Mutating a nanobody against a bacterial ASCH domain

The target is a bacterial ASCH domain-containing protein: MDHGPDAMIALSIRQPYIELILRGIKKIEYRTRPTRRRERVYLYASTILADDPQSWAHLGLDPDELTRGRLVGTVEIVDCTGAPGDYQWRLARPERLAQPIRPLKRPQPMFFYPF

The starting nanobody, numbered sequentially rather than by an antibody scheme: QVKLQESGGGLVQPGESLTLSCAVSVRVFSNFTLGWYRQAPGKQREMVASIAFYGAAYYLDSVKGRFTVSRDNTKNTVKLQMNSLKPEDTAIYYCNANRLSSDRSKSYWGQGTQVTVSS

Here is the predicted structure of the unmutated complex.
Amino acid sequence: MDHGPDAMIALSIRQPYIELILRGIKKIEYRTRPTRRRERVYLYASTILADDPQSWAHLGLDPDELTRGRLVGTVEIVDCTGAPGDYQWRLARPERLAQPIRPLKRPQPMFFYPF
Amino acid sequence: QVKLQESGGGLVQPGESLTLSCAVSVRVFSNFTLGWYRQAPGKQREMVASIAFYGAAYYLDSVKGRFTVSRDNTKNTVKLQMNSLKPEDTAIYYCNANRLSSDRSKSYWGQGTQVTVSS
């Protein structure tokens, strides 16, 4: 299926980092690769959880309380800085979806078209 | 390169107080969750206190109400105020900095400072 000019791509992120983004707390996404994208993207909650006990403790949530395997929000990628292996993707204007959405296409580790 | 240096450990009597301090050499201090871990001989290292970049703090149940973690984003330091110390608080205390990352966690550790509470 071809992607139209208006198709929104999804960015796959591990919980609890998506919840931190949606709450406006996490404003920089750390990645080993850069991105040239400067657009709004879906936030896809990976089925793999982050191994980050401090972030889980700060939220005070059991991992089962956060949605996984679904699109849960959107966010705008507004900048990318850094060097090979250590890039900072600046995020702005996160928005939570009214309801989580199941992607129609197979999720990928970083970017994928969900529909 | 990230460098963490602890200070403030020592020998105290039960009921006394100590303040641990950690200087953190990083480019963007505000993007780190900072914490204090401790390890007593023969035991596994455990998280004692943690403070997120947005200021929320977490504490191990056995120290809650006695210990306070704080951070100074202008001096790039994290401190642990330890009050009402008990012999069971005896351990090497390690400063920890953890960068929030979706594809991998990245933790940095200090060399540790000894806290000994005599009986």
């Amino acid at each position: 299926m071809d992607h139209g000019p208006d198709a929104m791509i999804a960015l796959s992120i591990r919980q609890p980092y998506i919840e931190l983004i949606l709450r406006g707390i996490k404003k920089i996404e750390y990645r080993t690769r850069p991105t040239r994208r400067r657009e709004r993207v879906y936030l896809y909650a990976s089925t793999i959880l982050a191994d980050d006990p401090q972030s889980w403790a700060h939220l005070g949530l059991d991992p089962d309380e956060l949605t996984r395997g679904r699109l849960v929000g959107t966010v705008e990628i507004v900048d990318c800085t850094g060097a090979p292996g250590d890039y900072q993707w600046r995020l702005a204007r996160p928005e939570r979806l009214a309801q989580p959405i199941r992607p129609l296409k197979r999720p990928q580790p970083m970017f994928f078209y969900p529909f | 390169q990230v460098k963490l240096q602890e200070s403030g450990g020592g020998l105290v009597q039960p009921g006394e107080s100590l303040t641990l301090s950690c200087a953190v050499s990083v480019r963007v201090f505000s993007n780190f969750t900072l914490g204090w871990y401790r390890q007593a001989p023969g035991k596994q290292r455990e998280m004692v206190a943690s403070i997120a970049f947005y200021g929320a703090a977490y504490y191990l149940d056995s120290v809650k109400g006695r210990f306070t973690v704080s951070r100074d984003n202008t001096k790039n330091t994290v401190k642990l105020q330890m009050n009402s110390l008990k012999p069971e608080d005896t351990a090497i205390y390690y400063c920890n900095a953890n960068r929030l990352s979706s594809d991998r966690s990245k933790s940095y550790w200090g060399q540790g400072t000894q806290v000994t509470v005599s009986s």

All structures and binding effects described here are model predictions, and none was measured in an experiment.

The first mutant, L100P, changed a leucine in the nanobody's CDR3 that rested against the target's Tyr17. Predicted binding was much stronger. Pro100 kept that contact and added a backbone hydrogen bond to the target's Lys26, while new contacts formed with the target helix carrying Gln54, Ala57 and His58. A more compact residue may have let the nanobody settle closer. L100P was carried forward.

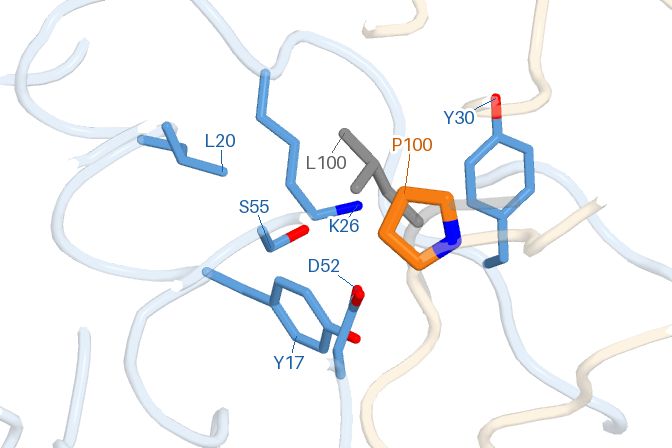
L100P near the target's Tyr17, Lys26 and Asp52, with the old side chain in gray, the new one in orange and target residues in blue. The close-ups each come from a single predicted structure, whose polar contacts are dashed; only those that persist from model to model count as bonds in the text.

R104N replaced a CDR3 arginine that lay against the target's Thr32. Predicted affinity increased sharply. Asn104 nestled against target residues Tyr30, Arg31 and Thr32, paired its backbone with that of Tyr30, and hydrogen-bonded to Asp86 and the Gly85 backbone. The short amide probably fitted a polar niche that arginine could not. The mutant carrying L100P/R104N became the best design so far.

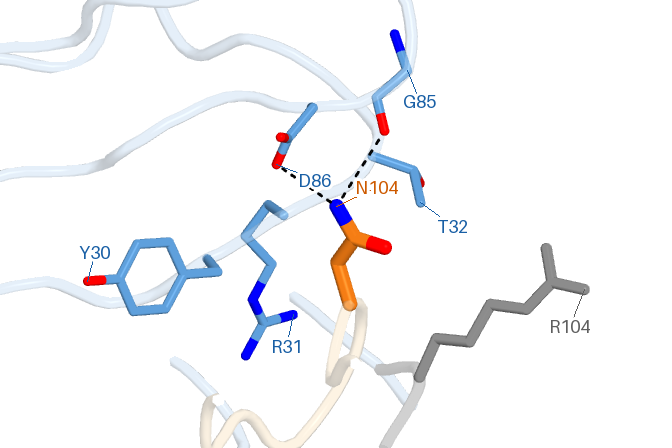
R104N with the target's Tyr30, Arg31, Thr32, Gly85 and Asp86.

In CDR1, N31S shortened an asparagine that touched and hydrogen-bonded to the target's Tyr30. Predicted binding was about the same. Ser31 only grazed the tyrosine, suggesting that the original contact contributed little. The mutation was not kept.

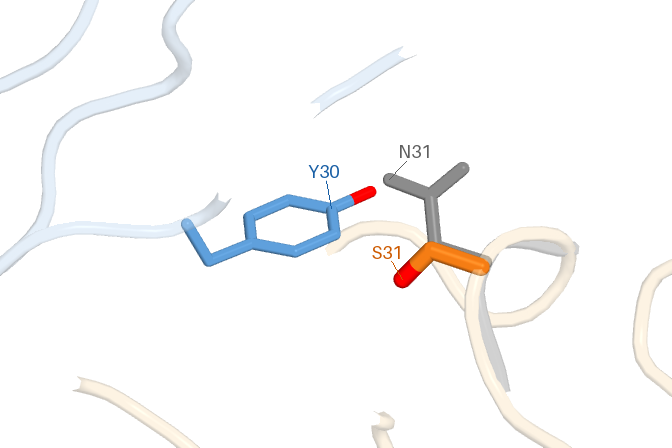
N31S beside the target's Tyr30.

S50Y put an aromatic ring in place of a CDR2 serine that hydrogen-bonded to the target's Gln54 and His58. This mutant was a far poorer predicted binder, and its position on the target could not be modelled reliably. There was probably too little room for tyrosine against the helix, so Ser50 stayed.

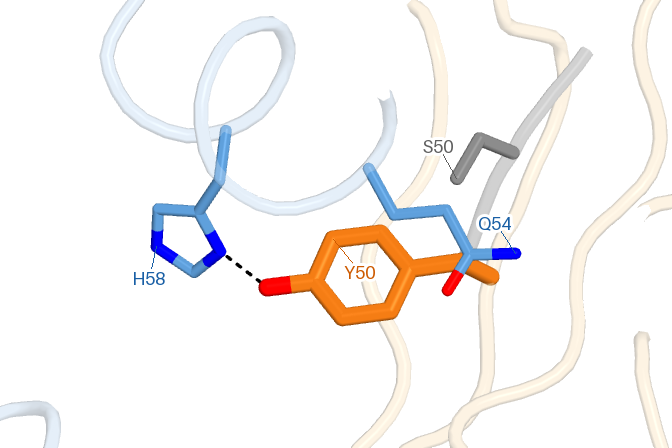
S50Y with the target's Gln54 and His58.

F53V/S101D changed two loops. Phe53 in CDR2 had leaned on the target's Ile25 and Lys26, while Ser101 in CDR3 had hydrogen-bonded to the target's Glu29 and Tyr30 backbone. Predicted affinity decreased steeply. Val53 made no consistent contact, and Asp101 gained a salt bridge to Lys26 but sat near the negative Glu29. Lost packing, charge repulsion or both could have been responsible, and the pair was dropped.

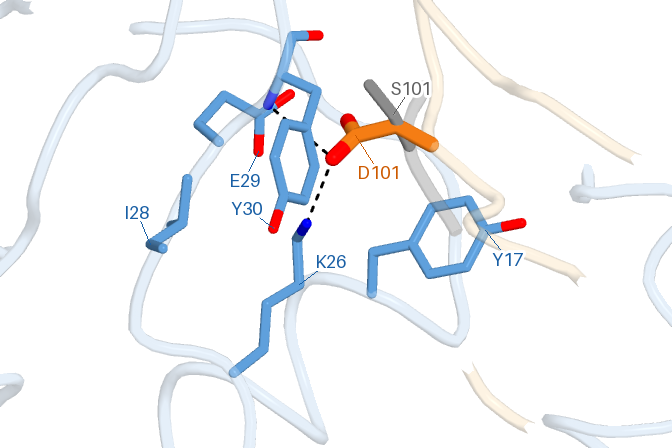
S101D near the target's Lys26, Glu29 and Tyr30.

Both mutations in R27S/N31D fell in CDR1, where Arg27 had no lasting target contact and Asn31 bonded to the target's Tyr30. The pair was predicted to be harmless, though it brought no gain and was left out. Ser27 also stayed clear of the target, and Asp31, similar in shape to asparagine, preserved the hydrogen bond.

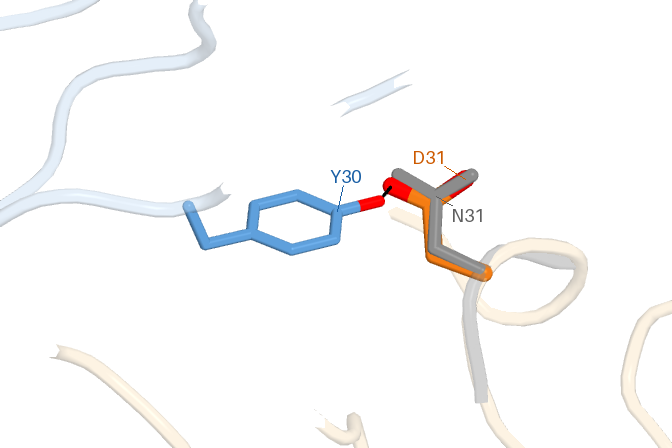
N31D beside the target's Tyr30.

R99F/N104K altered CDR3 at Arg99, which lay on the target's Tyr30 and formed a salt bridge with its Asp86, and at Asn104, which bonded to the same residues. Predicted binding was much weaker. Phe99 still met Tyr30 but could not supply the salt bridge, and Lys104 merely brushed the target's Thr32. Either loss could have mattered, and neither mutation was retained.

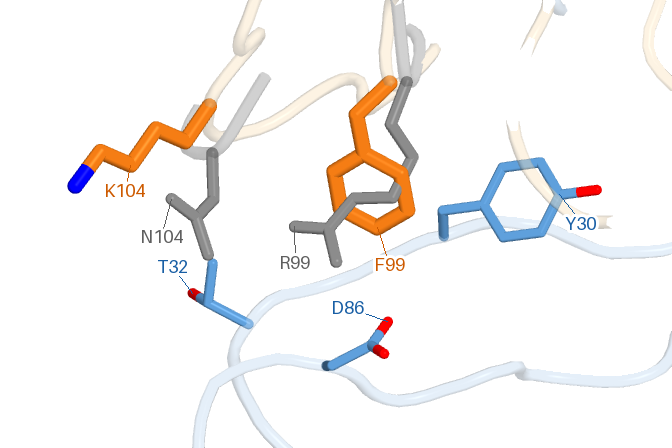
R99F/N104K near the target's Tyr30, Thr32 and Asp86, with the old binder laid onto the new pose.

F32Y added a hydroxyl to a CDR1 phenylalanine that had no regular contact with the target. Predicted affinity was essentially unchanged. Tyr32 did not engage the target either, which likely explained the indifference. The design kept Phe32.

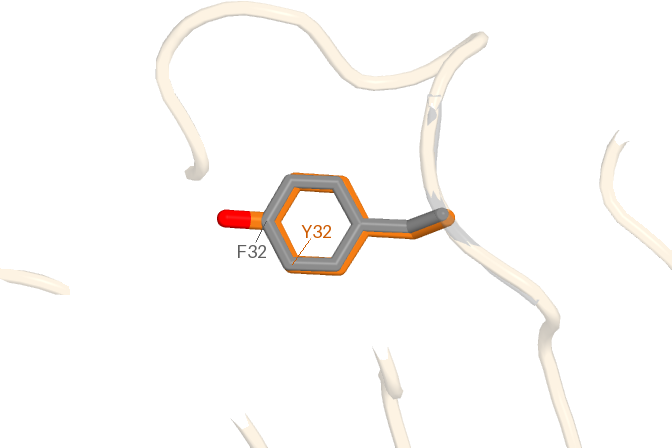
F32Y, with no target residue close enough to be drawn.

F53L exchanged the CDR2 ring lying against the target's Ile25 and Lys26 for a branched hydrophobic side chain. It was predicted to be very harmful. Leu53 touched the target's Tyr30 instead, and the nanobody's Asn31 and Asn104 lost their hydrogen bonds to that residue. Hydrophobicity alone seemed insufficient, with the ring's reach perhaps holding the pose in place. Phe53 was retained.

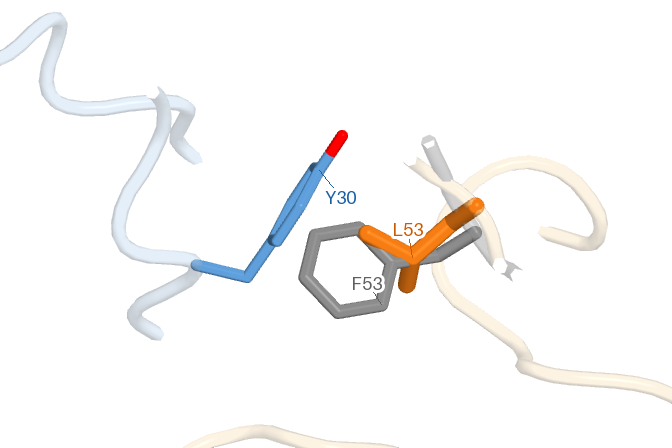
F53L near the target's Tyr30, with the old binder laid onto the new pose.

P100A replaced the CDR3 proline that touched the target's Tyr17 and bonded through its backbone to the target's Lys26. Predicted binding hardly moved. Ala100 contacted Tyr17 and the target's Asp52 without the Lys26 bond, so the earlier gain probably owed more to removing leucine's bulk than to anything unique to proline. Pro100 remained.

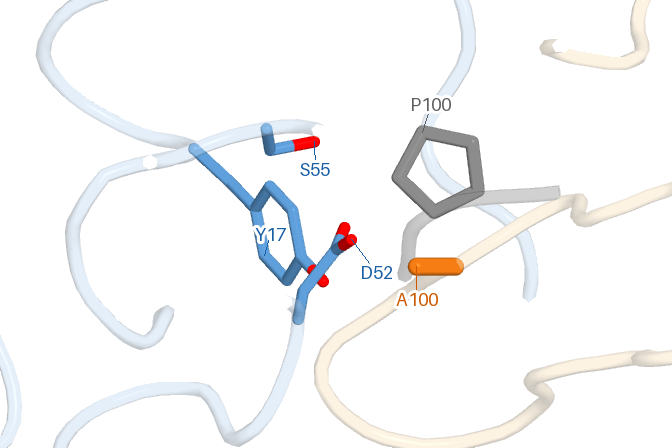
P100A among the target's Tyr17, Asp52 and Ser55.

R99Y swapped out the CDR3 arginine that lay on the target's Tyr30 and paired with its Asp86. The result was a much poorer predicted binder. Tyr99 touched both residues and even hydrogen-bonded to Asp86, but the nanobody's Asn104 lost its backbone pairing with Tyr30. A neutral hydrogen bond was apparently no substitute for the salt bridge, and the mutation was discarded.

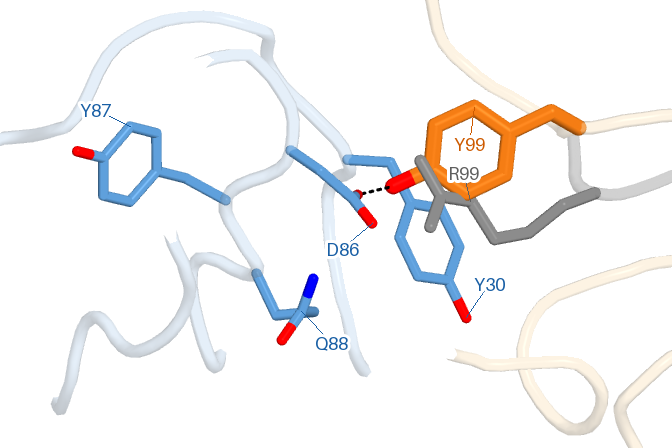
R99Y with the target's Tyr30, Asp86, Tyr87 and Gln88.

A52Q/S102W enlarged two small residues. Ala52 in CDR2 had sat against the target's His58, and Ser102 in CDR3 against its Ile13 and Arg14, with a hydrogen bond to the Arg14 backbone. Predicted affinity fell a long way, and no dependable binding arrangement emerged. Crowding at either site was plausible, so the blame could not be assigned. Both were dropped.

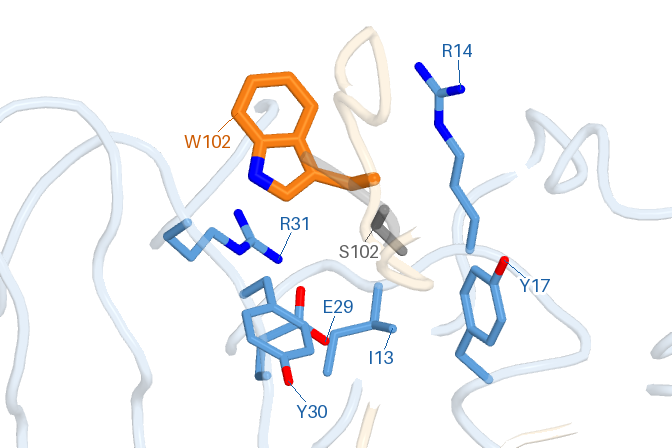
S102W among the target's Ile13, Arg14, Tyr17, Glu29 and Arg31.

S50D introduced a negative charge at the CDR2 serine that bonded to the target's Gln54 and His58. Predicted binding became far weaker. Asp50 kept only the His58 bond, and the nanobody's Thr33, Gly35 and Tyr37 lost contact with Gln54. Together with S50Y, this suggested a snug site suited to a small, neutral side chain. Ser50 stayed.

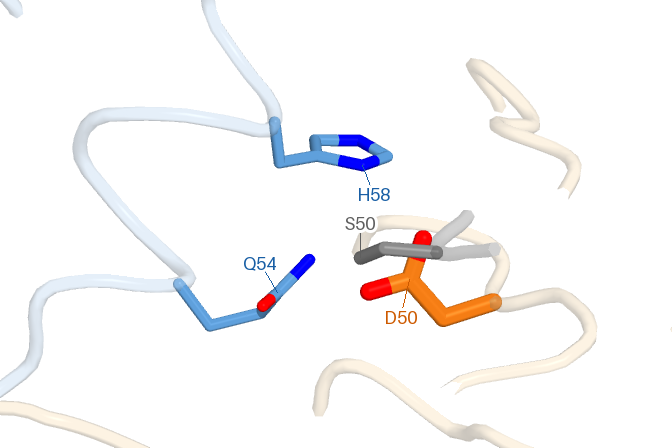
S50D with the target's Gln54 and His58.

R99M/S102M placed methionines in CDR3, where Arg99 had engaged the target's Tyr30 and Asp86, and Ser102 its Ile13 and Arg14. The combination was predicted to be strongly harmful and was not kept. Both methionines touched the target, with Met102 also reaching its Arg31, but the Asp86 salt bridge and the serine's hydrogen bond were gone. The nanobody's Asn104 lost part of its network too. Nonpolar contact seemed a poor trade for these polar interactions.

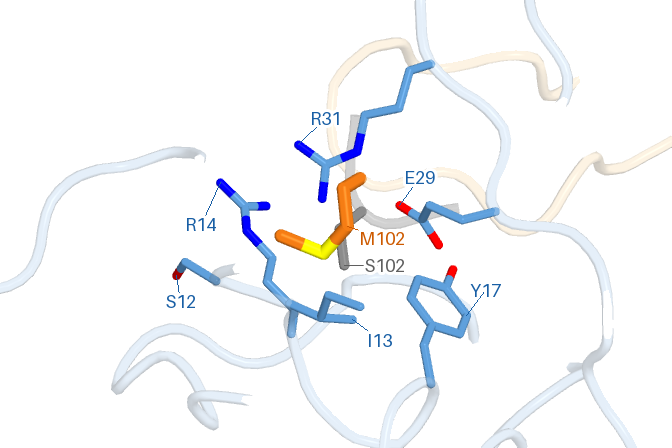
S102M near the target's Ile13, Arg14, Glu29 and Arg31.

Y58F removed the hydroxyl from a CDR2 tyrosine resting on the target's Ala57 and His58. It was predicted to be neutral. Phe58 made the same contacts, implying that the hydroxyl was dispensable. A new salt bridge between the nanobody's Lys106 and the target's Asp86 brought no evident benefit, and Tyr58 was left in place.

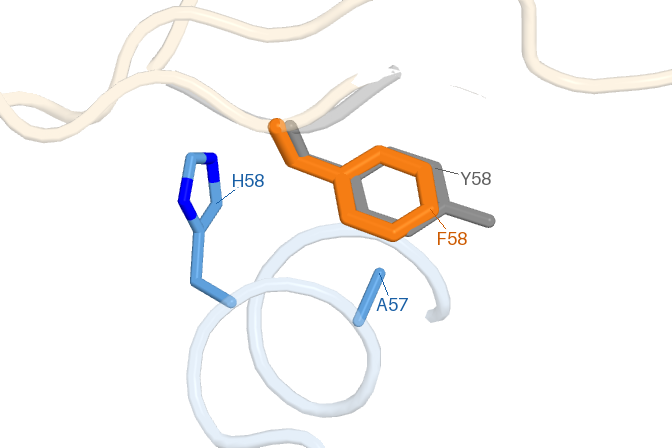
Y58F against the target's Ala57 and His58.

Y54N made a small polar residue of the CDR2 tyrosine that touched the target's Ile25. Predicted affinity decreased greatly. Asn54 had no stable contact, and the nanobody's Asn31 came away from the target's Tyr30. Like its neighbor Phe53, the tyrosine probably steadied the complex by covering Ile25, and it was retained.

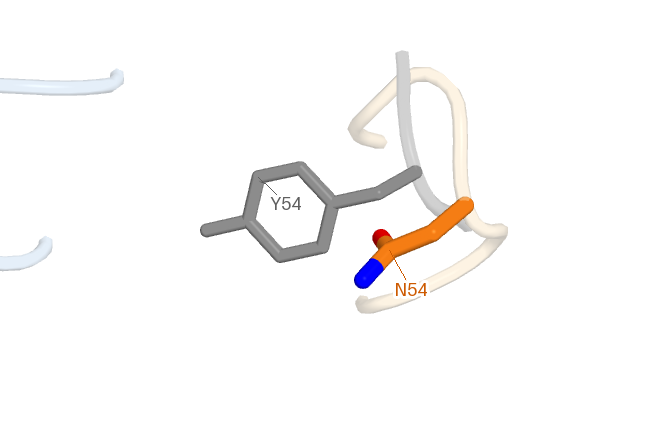
Y54N, with the old binder laid onto the new pose and no target residue close enough to be drawn.

A52L/Y58N changed two CDR2 residues facing the target helix, where Ala52 touched His58 and Tyr58 touched both Ala57 and His58. This was a far poorer predicted binder. Leu52 contacted the target's Gln54 and His58, while Asn58 traded the ring's packing for hydrogen bonds to Gln54. Added bulk or the missing ring may have unseated the helix contacts, but the two effects could not be separated. The pair was rejected.

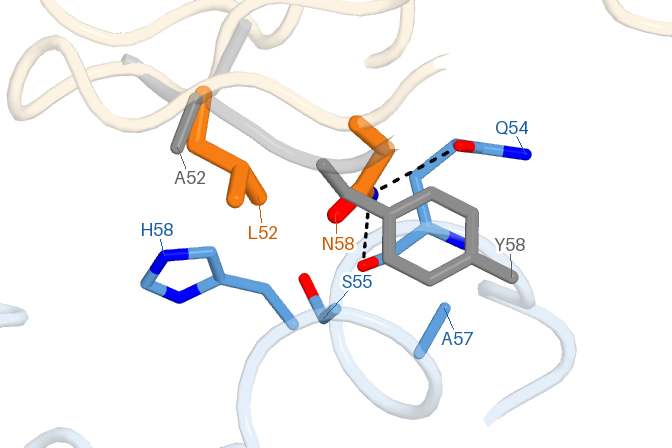
A52L/Y58N along the target's Gln54, Ser55, Ala57 and His58.

N104Y put a ring in place of the CDR3 asparagine that hydrogen-bonded to the target's Tyr30, Gly85 and Asp86. Predicted binding weakened dramatically. Tyr104 touched only the target's Thr32, much as arginine and lysine had, supporting the idea that long or bulky side chains did not fit this niche. Asn104 stayed.

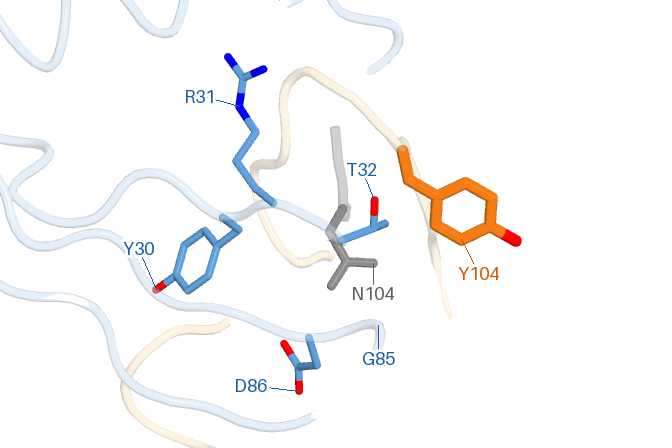
N104Y with the target's Tyr30, Arg31, Thr32, Gly85 and Asp86.

T33D/S102D introduced aspartates at Thr33 in CDR1, which touched the target's Gln54, and Ser102 in CDR3, which lay against its Ile13 and Arg14. Predicted affinity increased. Asp33 contacted the target's His58 instead. Asp102 formed salt bridges with the target's Arg14 and Arg31 and gained backbone hydrogen bonds to Arg14 and Glu29. The arginines may have outweighed repulsion from Glu29, although neither mutation was tried alone. Both were kept.

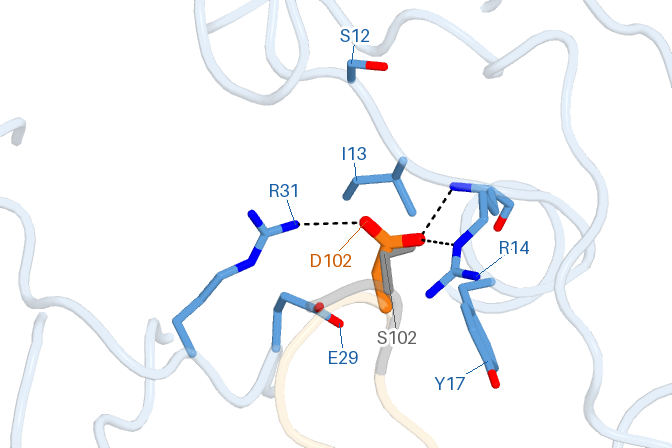
S102D among the target's Ile13, Arg14, Tyr17, Glu29 and Arg31.

The best design overall carried T33D/L100P/S102D/R104N. It was a far better predicted binder than the starting nanobody, and its interface was modelled with confidence.

Its sequence was: QVKLQESGGGLVQPGESLTLSCAVSVRVFSNFDLGWYRQAPGKQREMVASIAFYGAAYYLDSVKGRFTVSRDNTKNTVKLQMNSLKPEDTAIYYCNANRPSDDNSKSYWGQGTQVTVSS

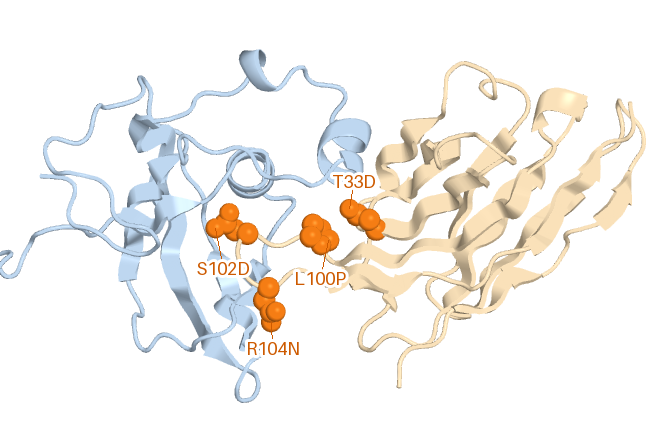
The whole final complex, with the target in pale blue, the nanobody in pale orange and side chains that differ from the start as orange spheres.

For this target, the predictions favored a CDR3 with closely matched polar contacts along target residues Glu29 to Thr32. That meant Arg99 to pair with the target's Asp86, a compact proline or alanine at position 100, and Asn104 to bond with the target's Tyr30, Gly85 and Asp86. Ser101 supplied a neutral partner for Glu29. Aspartate at position 102 appeared to suit the target's Arg14 and Arg31, though it was only tested alongside Asp33.

In CDR2, the predictions favored aromatic rings at positions 53 and 54 over the target's Ile25, and a small, neutral Ser50 against its Gln54 and His58. Less certainly, they favored a small residue at 52 and a ring at 58. Nanobody positions 27, 31 and 32 tolerated the changes tried but offered no gain. The changes to avoid were bulk or negative charge at 50, leucine at 100, long side chains at 104, and loss of the charge at 99 or the rings at 53 and 54. Large hydrophobic residues at 102 and aspartate at 101 were also suspect, although they appeared only in double mutants.